# Shaping a minibinder for a Suppressor of fused-like protein

The target is a Suppressor of fused-like domain-containing protein from Bacillota.

Target sequence: MNKPGIVENVPLRVEIVGACKSEFEFFPNVLATCSFNVINTRLSCSPGVIFKDEVKMYYPDLEMKHVMFVAPFLWEDSLTTLDFPSKKVAWLLAIPISHKEYLFSNEQGSEKLETLFENSQINIFDLNRKSVL

Starting binder sequence: MRERLFEFVRENGRGPINVERLSDRPASIQLKSSNGKLRFFLRVATDDEEEVRELVEEFERRAEEGLSFDEVLELAIEFYRRHR

Every structure here is a computed model, and every effect on binding is predicted from those models rather than measured.

## The pairing strand and its approach loop

Is predicted binding weaker or stronger when the starting binder carries G36E?

Result: Weaker. Binder Gly36 makes a backbone hydrogen bond to target Ser22, whereas the glutamate variant cannot be placed reliably on the target. The loop may need a bend that glycine adopts easily. The start remains the working design.

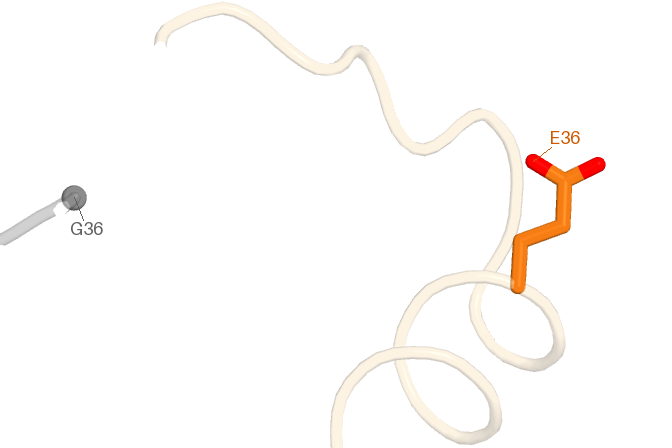
G36E is laid onto the earlier pose, with the old side chain gray and the new one orange; target residues, blue in close-ups, are too distant to appear. In every panel, a dashed line is a polar contact in that particular model; the text counts only contacts that most of the models share.

Is modelled binding gained or reduced with R39Y?

Result: Neither; it is about the same. Both side chains touch target Ser22, and the backbone pairing with target Cys20 survives, suggesting that it matters more than arginine's extra contacts. The working design keeps Arg39.

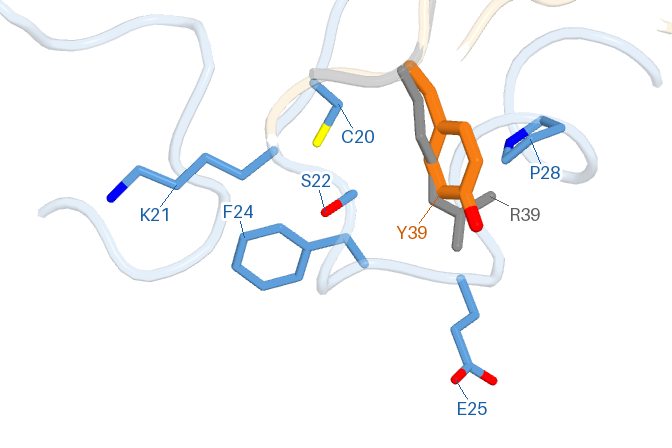
R39Y is shown with target Cys20, Ser22 and Glu25.

True or false: a variant with L5I, F41W, F69L and R81W is predicted to bind less tightly than the working design?

Result: True. The original residues touch target Phe125, Pro28, Trp75 and Phe84, respectively. The variant yields no dependable bound structure, so contacts cannot identify the cause, and all four mutations are dropped.

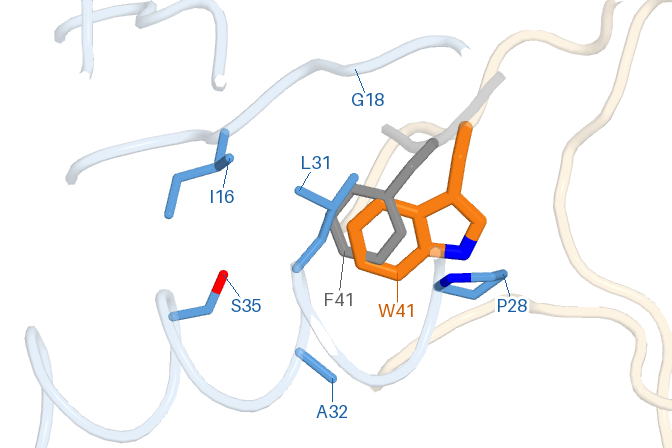
F41W is shown with target Ile16, Pro28, Leu31 and Ala32.

## The first helix

Does F6R give the target a stronger predicted partner?

Result: Yes, a far stronger one. Binder Phe6 rests against target Phe73 and Leu74. Arginine keeps the Leu74 contact and hydrogen-bonds to the Phe73 backbone, while binder Arg2 gains a salt bridge to target Glu114. The site seems to suit a long side chain with a hydrogen-bond donor at its tip. F6R joins the working design.

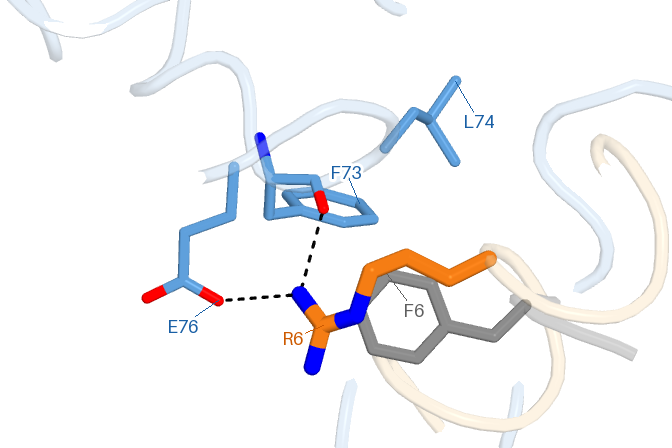
F6R is shown with target Phe73, Leu74 and Glu76.

Does L5M push the computed affinity up or down?

Result: Down. Binder Leu5 nestles against target Phe73, Ile124 and Phe125. Methionine keeps the last two but trades Phe73 for Asn123. Leucine's shape probably fits this hydrophobic patch better than a flexible, unbranched chain does, and Leu5 stays.

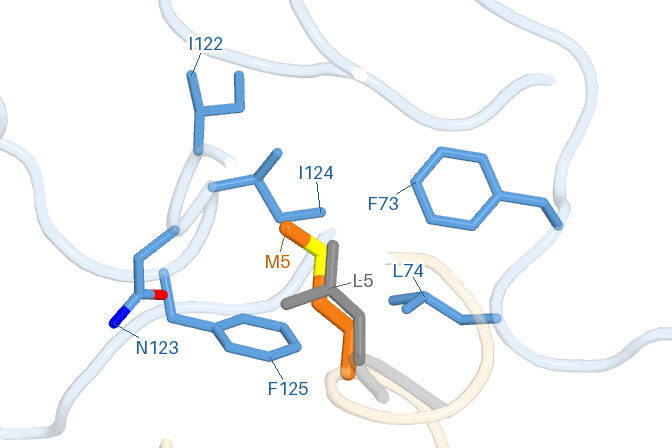
L5M is shown with target Phe73, Asn123, Ile124 and Phe125.

If we swap in L5I, D47W, I77Y and H83Q, does the modelled binder hold on any differently?

Result: Yes, it loses much of its predicted hold. Binder Ile5 keeps leucine's partners, but Trp47 gives up aspartate's salt bridge to target Arg13, and binder Arg2 loses its bridge to target Glu114. Those losses may outweigh a new hydrogen bond from binder Tyr77 to target Thr80, though the trial isolates no mutation. None is kept.

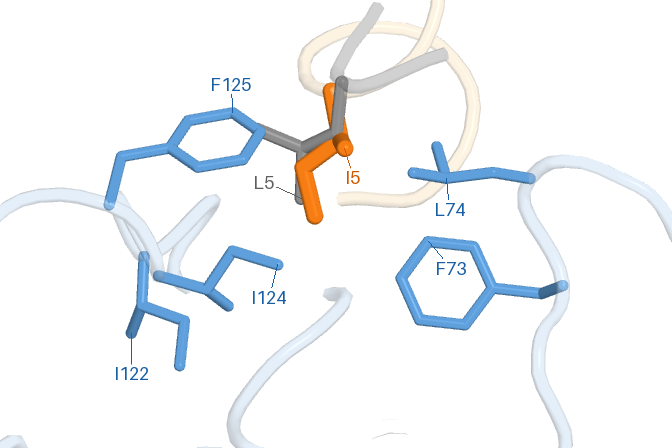
L5I is shown with target Phe73, Leu74, Ile124 and Phe125.

Weaker or stronger: what is predicted for the binder with L5A, Q30H, D70T and R81F?

Result: Weaker. The binder's small Ala5 reaches only target Phe125, and its Thr70 touches target Trp75 without aspartate's hydrogen bond. Binder His30 makes no lasting contact, while Phe81 still meets target Phe84. Lost packing or the lost bond could each contribute, and the working design is unchanged.

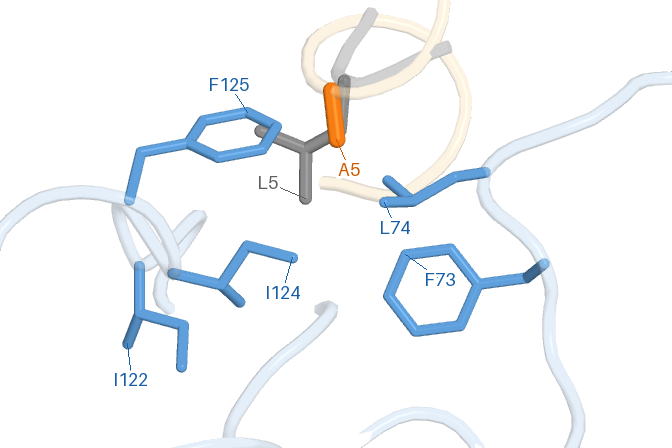
L5A is shown with target Phe73, Ile124 and Phe125.

## The strand face and the third helix

Is predicted binding gained or reduced with F8I, F41Y, R43F and Y80H?

Result: Gained, by a large margin. Binder Phe43 gives up arginine's salt bridge to target Glu15 but lies against Pro28, Leu31, Ala32 and Ser35 on a target helix. Beside it, binder Tyr41 reaches target Phe27. Binder His80 keeps a hydrogen bond to target Glu15 and adds one to Lys87, and binder Ile8 still touches target Phe125. Aromatic cover over a largely nonpolar helix face is a plausible explanation, but the credit belongs to the group. All four are carried forward.

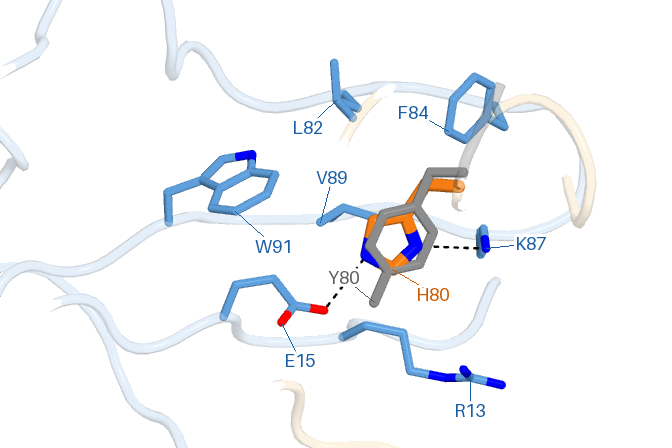
Y80H is shown with target Glu15, Phe84, Lys87, Val89 and Trp91.

True or false: adding R2L, R39Y, D70E and I77Y is expected to loosen binding?

Result: True. Binder Leu2 still touches target Phe73 but cannot form arginine's salt bridge to target Glu114. Binder Tyr77 spreads across target Ser78, Leu79, Leu82 and Trp91, while binder Tyr39 and Glu70 keep the partners of the residues they replace. The missing charge pair may contribute to the decline, and the set is left out.

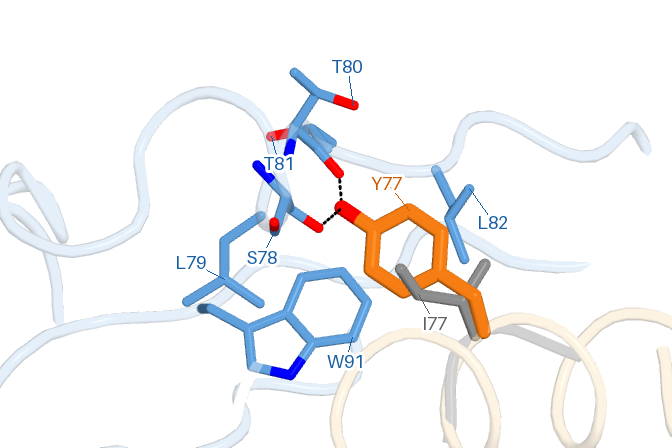
I77Y is shown with target Ser78, Leu79, Leu82 and Trp91.

Would Y41W, F43V, E51R and F69Q give the target a stronger partner in the model?

Result: No, a far weaker one. The backbone pairing persists, but binder Val43 misses target Pro28, Ala32 and Ser35, which phenylalanine covers. E51R also removes a salt bridge to target Arg13. Wider contact from binder Trp41 and a hydrogen bond from binder Gln69 to target Trp75 apparently do not compensate. The working design takes none of them.

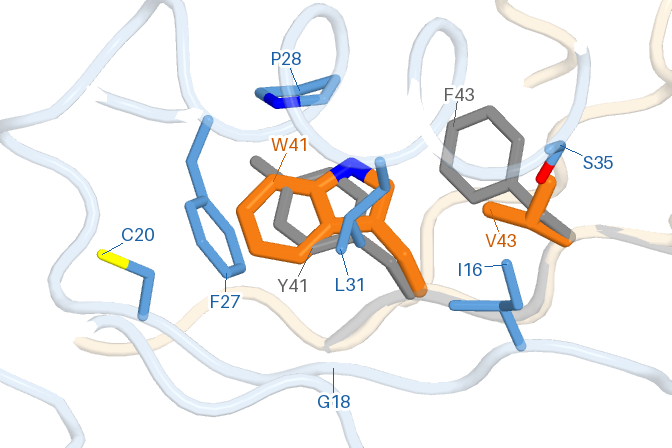
Y41W and F43V are shown with target Ile16, Phe27, Pro28 and Leu31.

## The edges of the interface

Would you expect D47M to move the predicted affinity up or down?

Result: Down. Binder Asp47 has no steady partner in the current working design, and neither does methionine, so local contacts do not explain the decline. Elsewhere, binder Glu3 comes near the like-charged target Glu76, but any link is uncertain. Asp47 stays.

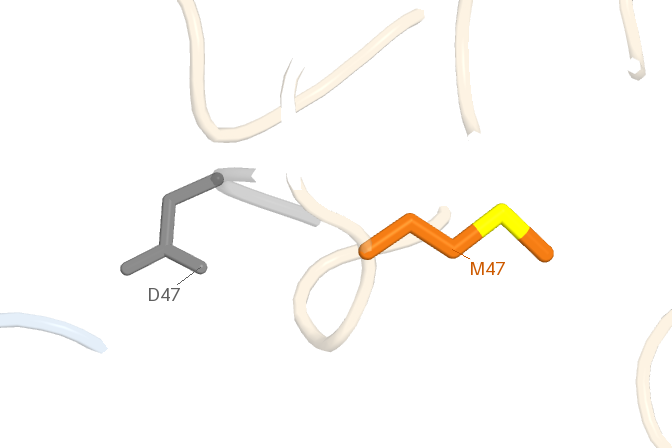
D47M is shown with the old binder laid onto the new pose and no target residue close enough to draw.

With T46V swapped in, does the modelled binder grip the target any differently?

Result: Not really. Valine lacks threonine's hydroxyl, and the hydrogen bond to target Arg13 disappears. That loop bond may be worth little, or contact shifts elsewhere may offset it. The working design retains Thr46.

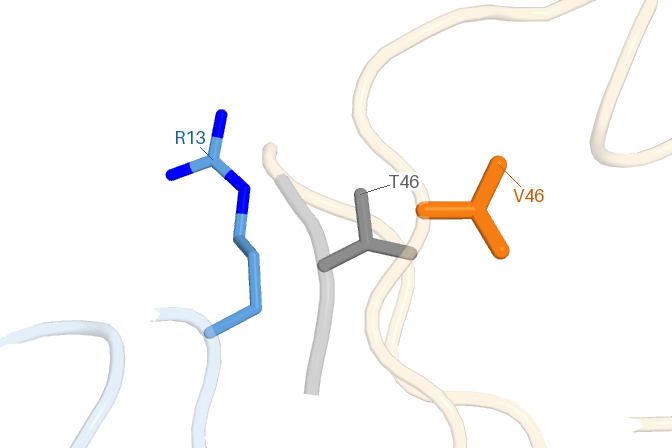
T46V is shown with target Arg13.

Is computed binding weaker or stronger with R4F?

Result: Weaker. In the first helix, binder Arg4 hydrogen-bonds to the backbone of target Gln121 and Ile122, whereas phenylalanine merely leans on target Asn123. This target loop seems to favor a donor over a nonpolar ring, and Arg4 is retained.

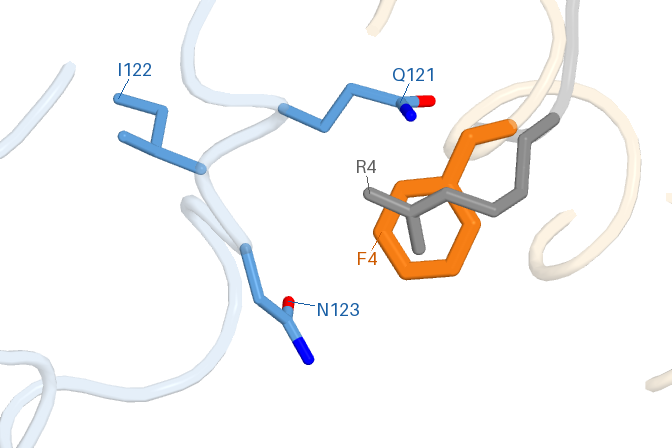
R4F is shown with target Gln121, Ile122 and Asn123.

## The sheet beside the target helix

Is expected binding gained or reduced with P26L?

Result: Gained. In the second strand, binder Pro26 touches target Phe36 and Ile39. Leucine keeps both and adds Ser35, probably because its longer nonpolar side chain covers more of the helix. Other shifts may contribute, including a new salt bridge from binder Asp47 to target Lys87. P26L enters the working design.

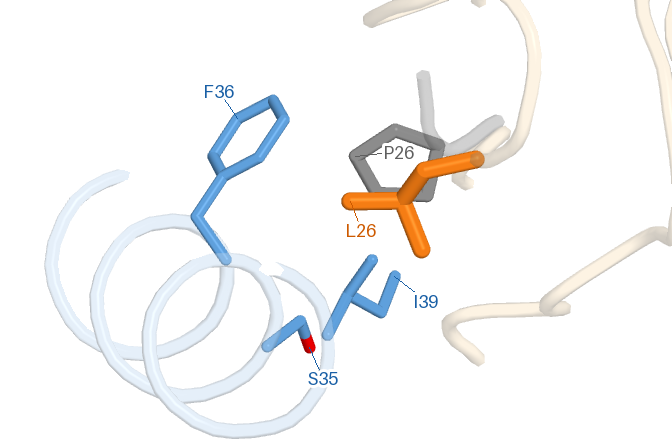
P26L is shown with target Ser35, Phe36 and Ile39.

True or false: the L22K variant is predicted to bind less tightly than the working design?

Result: False; the two are roughly equal. Either residue in the binder's first strand lies against target Phe36, so lysine's hydrocarbon stem can presumably stand in for leucine. Leu22 stays.

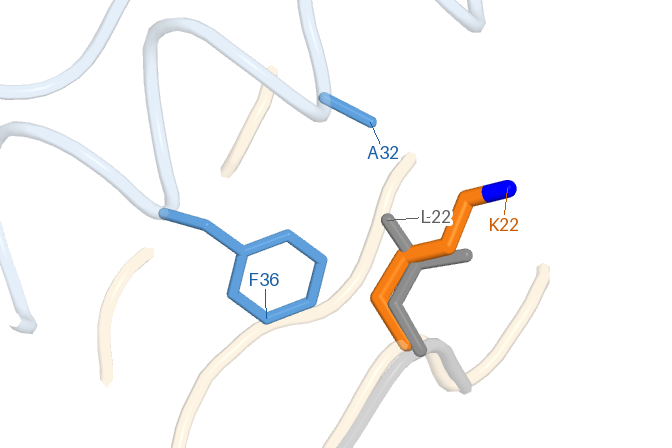
L22K is shown with target Ala32 and Phe36.

Do L22I, S23L, F40R and L42K make a stronger predicted partner for the target?

Result: No, a far weaker one, with no trustworthy bound arrangement. In the working design, Leu22 and Ser23 touch target Phe36. Binder Phe40 sits against target Ala19 and Trp75, and binder Leu42 grazes target Val17 and Trp91. Placing two charges in such nonpolar surroundings is probably costly, although the mutations' effects cannot be separated. The set is dropped.

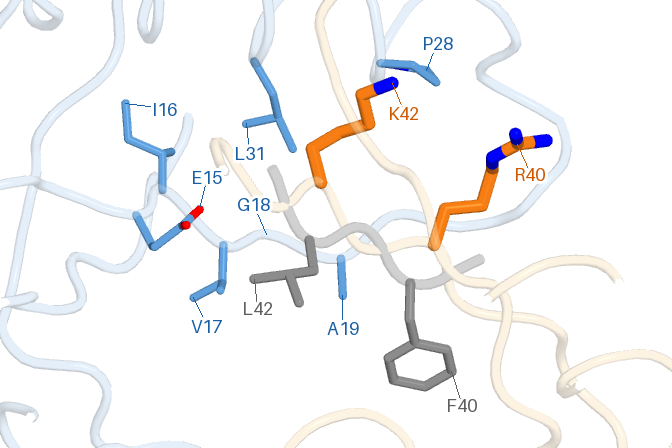
F40R and L42K are shown with target Glu15, Ile16, Val17 and Ala19.

## The whole interface

The best design of the series carries F6R, F8I, P26L, F41Y, R43F and Y80H, and is predicted to bind far better than the start.

Final binder sequence: MRERLREIVRENGRGPINVERLSDRLASIQLKSSNGKLRFYLFVATDDEEEVRELVEEFERRAEEGLSFDEVLELAIEFHRRHR

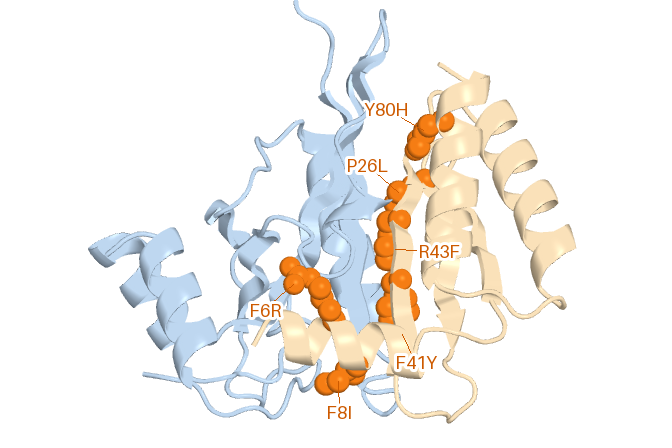
The final complex shows the target in pale blue and the binder in pale orange, with side chains that differ from the start as orange spheres.

What does this target want from a binder? The predictions favor a strand whose positions 37, 39, 41 and 43 pair with the backbone of target Ser22, Cys20, Gly18 and Ile16, with glycine at binder position 36 leading in. Over the neighboring target helix they favor binder Leu26 and the aromatic Tyr41 and Phe43, though the gain from that pair is shared with Ile8 and His80.

In the binder's first helix, they favor Leu5 against the target's hydrophobic patch, surrounded by arginines: Arg4 and Arg6 to bond with the target backbone and, less certainly, Arg2 to pair with target Glu114. Binder Phe40, Phe69 and Leu73 supply nonpolar cover for target Trp75, while binder His80 hydrogen-bonds to target Glu15. Binder positions 22, 39 and 46 tolerate the single mutations tried.

The predictions argue against glutamate at binder position 36, phenylalanine at 4, and methionine at 5 or 47. On the evidence of grouped mutations only, they also caution against shrinking positions 5 and 43 or putting positive charges at 40 and 42.